The target is a Post-SET domain-containing protein from Alphaproteobacteria, possibly a single domain of it, and the binder is a 66-residue minibinder. Every structure here is computed, and every judgment of binding is drawn from those models rather than from measurement.

Target sequence: MLYSSHRLVSRAGWRWPHFRPDELACRCGGRGCRGAYWHDAEFLDALEALRKEMGRPLRINSGHRCAIWNVVVGGVPNSQRRRIAVDIAFGKHDRRAMVAAAERLGFTGIAKSFLHLDRRETPARWTYPGAEDLS

Starting design: GSFFKSPSGRKRFVAIYELFKDFVEEKKRKGRTPTNVDALYEYVKKRGYDATAEELEAVAEKYQEQ

Computed backbone of the complex, before any changes:
Amino acid sequence: MLYSSHRLVSRAGWRWPHFRPDELACRCGGRGCRGAYWHDAEFLDALEALRKEMGRPLRINSGHRCAIWNVVVGGVPNSQRRRIAVDIAFGKHDRRAMVAAAERLGFTGIAKSFLHLDRRETPARWTYPGAEDLS
Amino acid sequence: GSFFKSPSGRKRFVAIYELFKDFVEEKKRKGRTPTNVDALYEYVKKRGYDATAEELEAVAEKYQEQ
């Protein structure tokens, strides 16, 4: 379910202790949307399981993006705007271990540049254009 | 927004769309990512249009279809 703002999310039924709606919401600063947030319990179950398996905090670099923000930051149309997805910093995590854990936990769309994760119907693996050129 | 339903609304859409496109493509060439969208609103306003969030959302959707 897409909330027009993460502030509308009831915390009474919230079962994901390592995440908050606000960190998964659009970061346009309020001029593109009002902090829109895409709520999906199955996605959050997988993300919570990944956090528990990795044993360290997952730093969310990007969650949902509204249309204006997605274009401004150079995002692709079929990513954080049109499906449940997250970009996570690798930080101090072992990159191979984190990708392998994500695969086992049901993330089917995986980009390894700064770790994009989604649960698309047809599995996909890719590197963002330009990220390969930057490594 | 219903601004697609009138000739003046379509003309306004095209004008805002071209300004939006110019802003986004210039940012890409210079490699700058804004921290929010205020600069976009100011860019368009300086060029004659007090765009609403709905109008900029519509042009952003159109831009991404390209």
């Amino acid at each position: 379910m897409l909330y027009s703002s993460h502030r509308l999310v009831s915390r009474a039924g919230w079962r994901w202790p390592h995440f908050r709606p606000d960190e998964l919401a659009c970061r346009c600063g309020g001029r593109g949307c009002r902090g829109a947030y895409w709520h999906d319990a199955e996605f959050l179950d997988a993300l919570e399981a990944l956090r528990k398996e990795m044993g360290r905090p997952l730093r969310i670099n990007s969650g949902h993006r509204c249309a204006i923000w997605n274009v401004v930051v150079g995002g692709v149309p079929n990513s954080q705007r049109r499906r449940i997805a997250v970009d996570i910093a690798f930080g101090k995590h072992d990159r191979r271990a984190m990708v392998a854990a994500a695969e086992r936990l049901g993330f089917t769309g995986i980009a390894k540049s700064f770790l994009h994760l989604d649960r698309r119907e047809t599995p996909a693996r890719w590197t963002y254009p330009g990220a390969e050129d930057l490594s | 927004g219903s601004f697609f339903k009138s000739p003046s609304g379509r003309k306004r859409f095209v004008a805002i769309y071209e300004l939006f496109k110019d802003f986004v493509e210039e940012k890409k060439r210079k490699g700058r990512t804004p921290t929010n969208v205020d600069a976009l609103y100011e860019y368009v306003k300086k060029r004659g249009y007090d765009a609403t969030a709905e109008e900029l959302e519509a042009v952003a959707e159109k831009y991404q279809e390209q």

The starting design sits against a short target helix, A67 to V73, and neighboring loops. Binder helix 1 rests F20 and V24 on target V71, and the following loop places T33 on V73 and P34 on V72. From helix 2, V37 touches target R31, I68 and W69, while D38 forms a salt bridge with R31 and Y41 hydrogen-bonds to its backbone.

Along binder helix 3, L56, E57 and A60 meet target I68, A60 and E61 meet A67, and Y63 and Q64 meet V71. Q64 also hydrogen-bonds to target N70 and touches P77, and E61 pairs with R81 and R82. Every substitution is made in the binder, and each mutant is compared with the parent, the best design up to that point.

Which way, if either, does binding move with T to I at position 33?

Result: Neither way, in the prediction. This loop residue lies against target V73 as threonine or isoleucine. Trading a hydroxyl for more hydrocarbon finds no new partner, and the parent keeps T33.

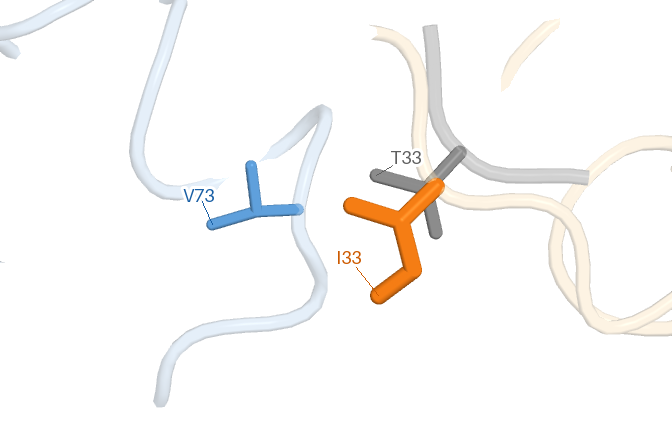
T to I at position 33 beside target V73, with the old side chain gray, the new one orange and target residues blue. Throughout, dashed lines are the polar contacts of just the one model drawn; the description keeps to bonds found in a majority of the models.

Would passing over L to F at position 56 mean missing a better binder?

Result: No, it is predicted to bind about the same. The aromatic ring rests on target I68 from helix 3, as leucine does. Either hydrophobic side chain appears to cover this spot adequately, and L56 stays.

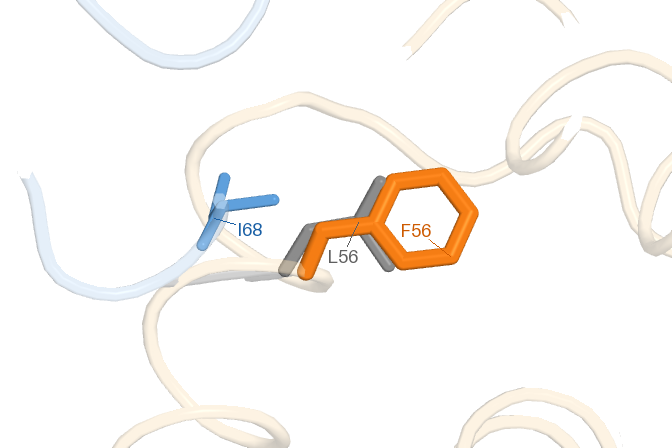
L to F at position 56, with target I68.

What is the binding verdict on L to I at position 56?

Result: Unfavorable, with weaker predicted binding. Leucine lies against target I68, but the isoleucine mutant cannot be placed reliably. Since the larger phenylalanine is tolerated, shape is a likelier cause than size: isoleucine branches next to the backbone, which may suit this helical site poorly. The parent stands.

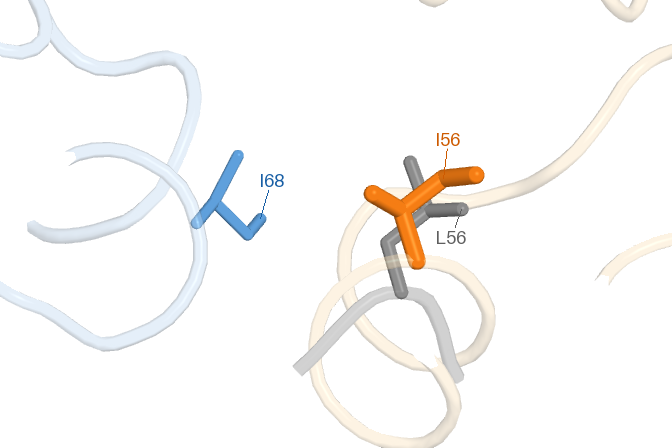
L to I at position 56, with target I68.

Is E to R at position 57 likely to gain or lose affinity?

Result: Likely to gain, according to the model. Glutamate only leans on target I68. Arginine preserves that contact and hydrogen-bonds to the backbone of target G32, while binder Q64 picks up a bond to the backbone of A67. A long side chain tipped with hydrogen-bond donors plausibly serves both the hydrophobic helix and the adjacent loop. This mutant becomes the parent.

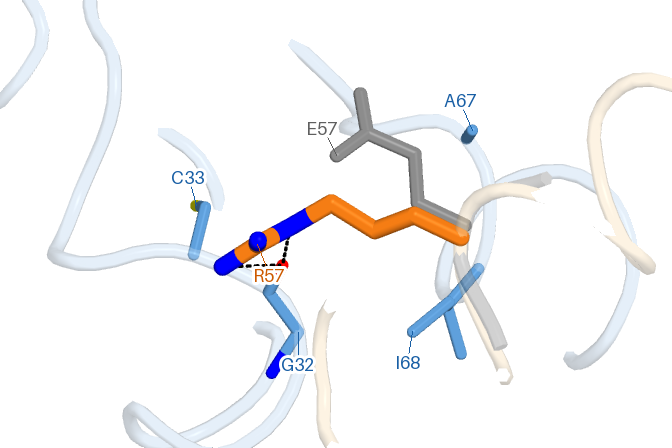
E to R at position 57, with target G32, C33, A67 and I68.

Can L to N at position 40, together with R to L at position 57, be regarded as beneficial?

Result: No, the pair is predicted to be severely detrimental. No dependable binding pose emerges. Leucine at 57 cannot make arginine's bond to target G32. L40, in helix 2, only grazes target I68 and V72, but a polar asparagine there could disturb the binder's own packing. The blame cannot be divided, and neither substitution is kept.

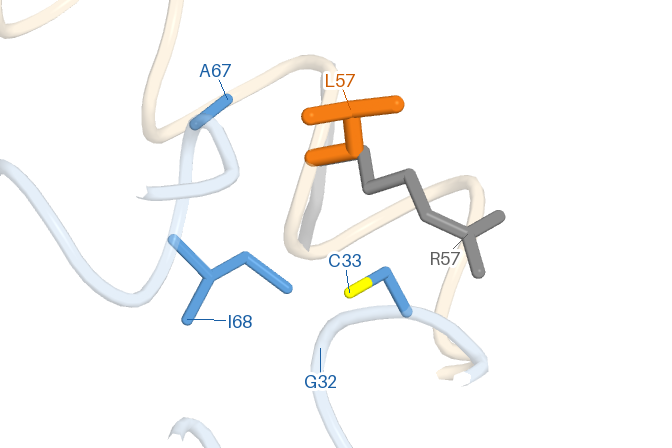
R to L at position 57, with the mutant superimposed on the parent's pose and target G32, C33, A67 and I68 drawn.

In which direction, if any, does F to Y at position 20 shift binding?

Result: Sharply downward, as modelled. F20 presses on target V71, whereas the tyrosine mutant has no trustworthy placement. The only difference is a hydroxyl, which may be crowded or lack a hydrogen-bond partner in these nonpolar surroundings. F20 is retained.

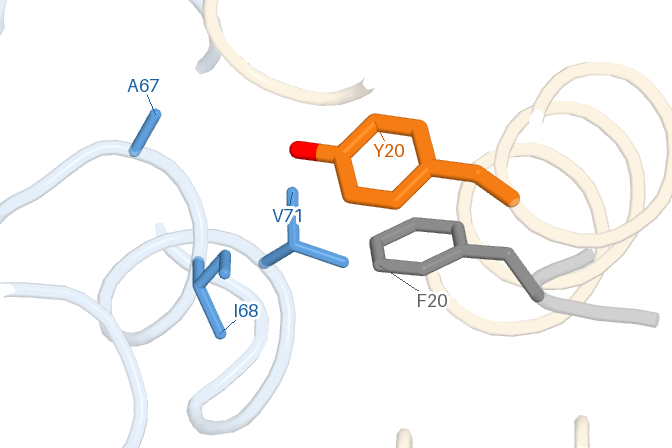
F to Y at position 20, with target A67, I68 and V71.

Would skipping P to M at position 34, combined with Y to H at position 63, cost us a better binder?

Result: No, predicted binding declines. Methionine scarcely reaches target V72, and histidine only brushes V71. Binder V24 loses its contact with V71, L56 loses I68, and Q64 loses its bond to A67, although K27 gains one to the backbone of V72. Removing the rigid proline or shrinking the aromatic ring could each loosen the fit. Both substitutions are discarded.

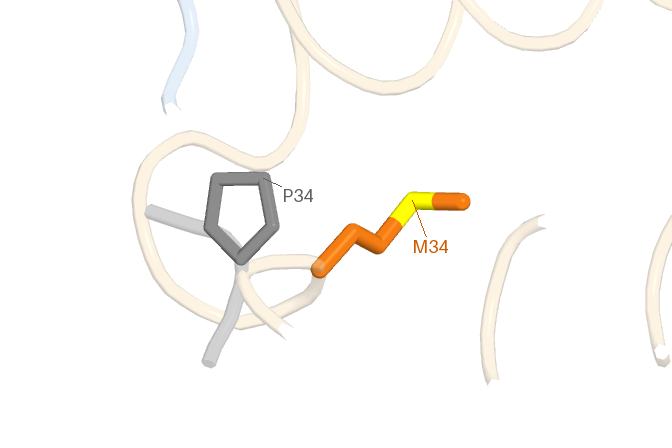
P to M at position 34, with the parent superimposed on the mutant's pose and no target residue near enough to draw.

How does the verdict fall on V to L at position 37?

Result: Favorable, with stronger predicted binding. Leucine keeps valine's contacts with target R31, I68 and W69 and extends to V72. The longer side chain probably fills this largely hydrophobic hollow more completely, even though binder Q64 gives up its bond to the backbone of A67. The parent now carries L37 and R57.

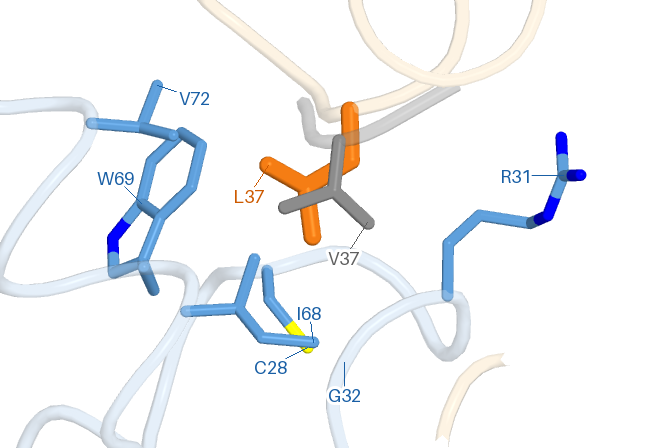
V to L at position 37, with target C28, R31, G32, I68, W69 and V72.

Should we expect A to Y at position 60 to gain or lose affinity?

Result: It is expected to lose a great deal. Alanine's methyl group sits against target A67 and I68, and with tyrosine the model finds no convincing pose. The two helices probably approach too closely here to admit a bulky ring. A60 remains.

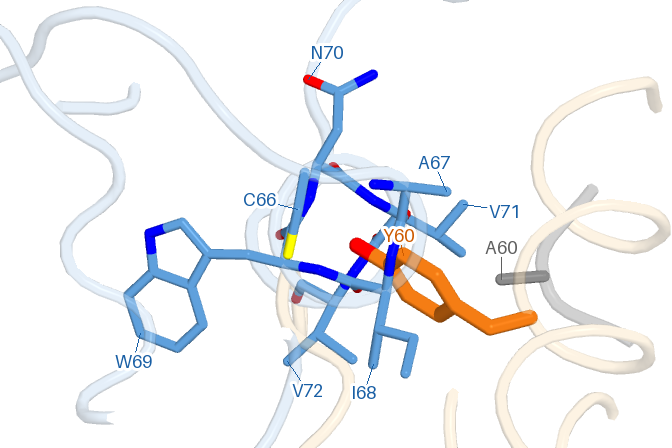
A to Y at position 60, with the mutant overlaid on the parent's pose and target residues C66 through V72 drawn.

Does E to Q at position 61, paired with Q to K at position 64, help the binder engage the target?

Result: No, the prediction is far worse. Position 61 loses its contact with target A67, as does binder A60. Lysine at 64 still touches target P77 and bonds to N78, but it abandons N70 and V71 and brings a positive charge near R81. Binder V24 gains a contact with V72. Removing an acid and adding a base near target arginines is plausibly unfavorable, though neither change is isolated. The parent is unchanged.

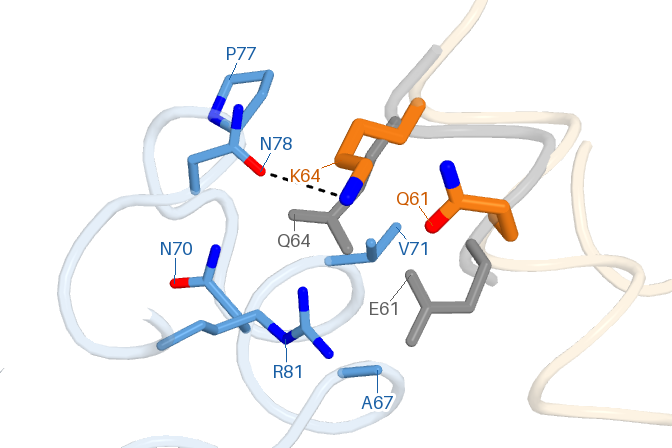
E to Q at position 61 and Q to K at position 64, with target A67, N70, V71, P77, N78 and R81.

Which way, if either, does binding go with K to R at position 28 plus A to V at position 53?

Result: Upward, in the prediction. K28, in helix 1, has no lasting contact with the target, whereas arginine hydrogen-bonds to the backbone of V71. In helix 3, A53 only skims target R31 and I68, while valine settles against G32, where the absence of a side chain may leave room. Either or both could account for the gain, and both pass into the new parent.

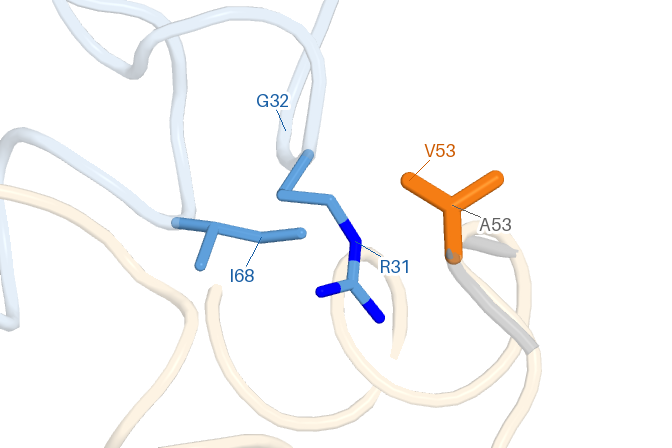
A to V at position 53, with target R31, G32 and I68.

Would leaving out Y to D at position 41 mean overlooking a better binder?

Result: No, predicted binding falls steeply. Tyrosine lies along target R31 and hydrogen-bonds to its backbone. Aspartate replaces both interactions with a salt bridge to the same arginine. That charge pairing, which binder D38 already offers, apparently cannot make up for the ring and its hydroxyl. Y41 is kept.

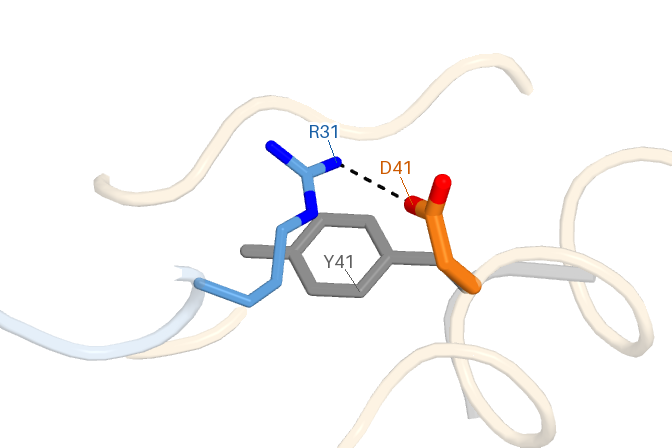
Y to D at position 41, with target R31.

What is the verdict on E to A at position 25?

Result: Indifferent, with no real change in predicted binding. Neither side chain engages the target steadily from this site in helix 1. Binder P34 gains a contact with target V73, to no evident benefit, and E25 stays.

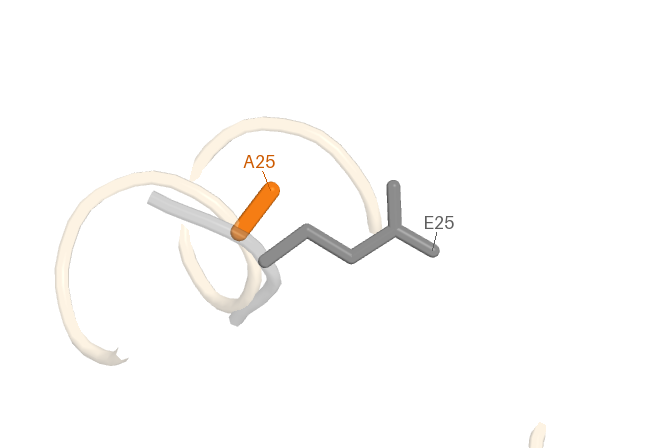
E to A at position 25, with no target residue near enough to draw.

Is affinity likely to rise or fall with R to K at position 57 and E to Q at position 61?

Result: It is predicted to fall. Lysine preserves the positive charge and the contact with target I68 but misses the backbone of G32, hinting that arginine's reach and geometry matter. However, glutamine at 61 also makes only faint contact with target A67, and it appears in the earlier unfavorable pair with K64, so it may contribute. Neither substitution is adopted.

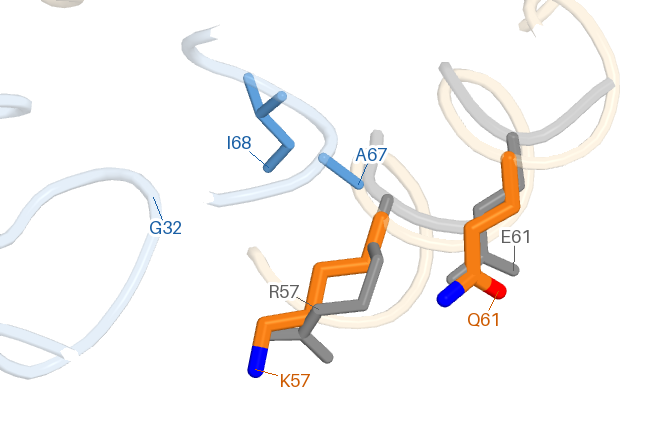
R to K at position 57 and E to Q at position 61, with target G32, A67 and I68.

Can L to M at position 40 be counted as beneficial?

Result: No, it is inconsequential in the model. Leucine lightly touches target I68 and V72, and methionine just brushes I68. This marginal site seems to accept either hydrophobic residue, and L40 remains.

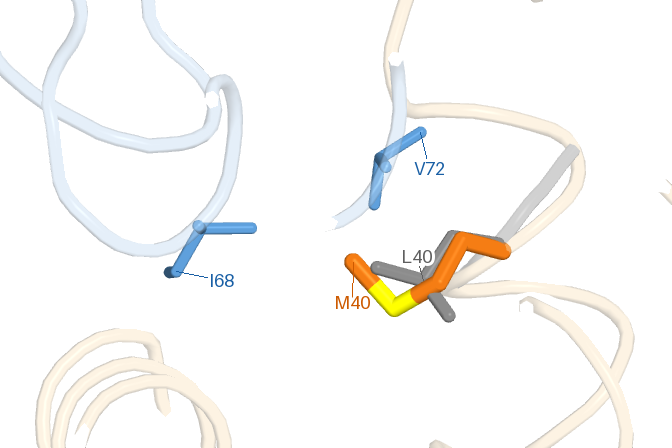
L to M at position 40, with target I68 and V72.

In which direction, if any, does E to D at position 61 take binding?

Result: No directional change is predicted. The shorter aspartate nearly loses contact with target A67, suggesting that this contact contributes little. Negative charge may matter more, although glutamine, the neutral alternative, is never tried alone. The parent keeps E61.

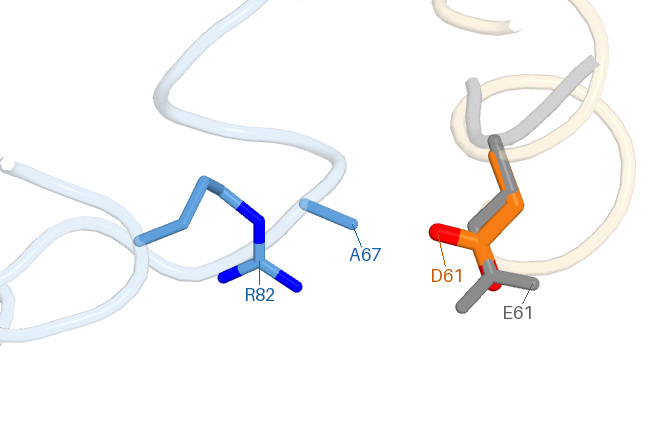
E to D at position 61, with target A67 and R82.

The best design overall carries K to R at position 28, V to L at position 37, A to V at position 53 and E to R at position 57. Its interface is modelled with confidence, and its predicted binding is far better than that of the starting design.

Final design: GSFFKSPSGRKRFVAIYELFKDFVEEKRRKGRTPTNLDALYEYVKKRGYDATVEELRAVAEKYQEQ

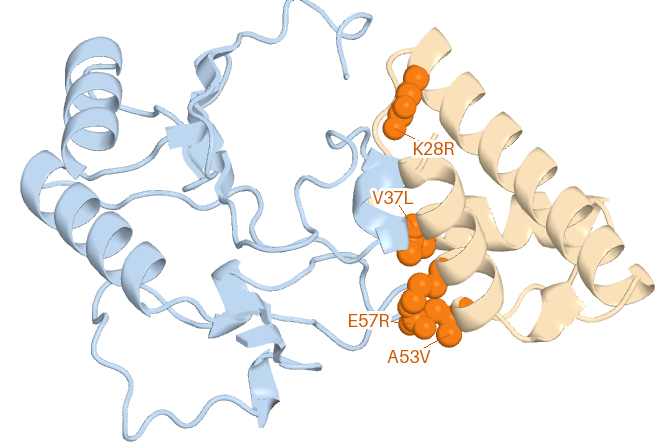
The whole final complex, with the target pale blue, the binder pale orange and side chains that differ from the start as orange spheres.

For this target, the predictions favor a close hydrophobic fit around A67, I68, V71 and V72. On the binder, that means phenylalanine at 20, leucine at 37, leucine or phenylalanine at 56 and a small alanine at 60, supported by V24, P34 and Y63. Around this patch they favor hydrogen bonds: binder R57 to the backbone of target G32, Y41 to the backbone of R31, and Q64 to N70, with D38 supplying a salt bridge to R31. Binder R28 and V53 are favored as a pair. Positions 25, 33, 40 and 61 tolerate the single substitutions tried.

The predictions argue against tyrosine at 20 or 60, isoleucine at 56 and aspartate at 41. With less certainty, because the changes come in pairs, they also discourage replacing P34, R57 or Y63, making position 40 polar, neutralizing position 61, or placing a positive charge at 64 near target R81.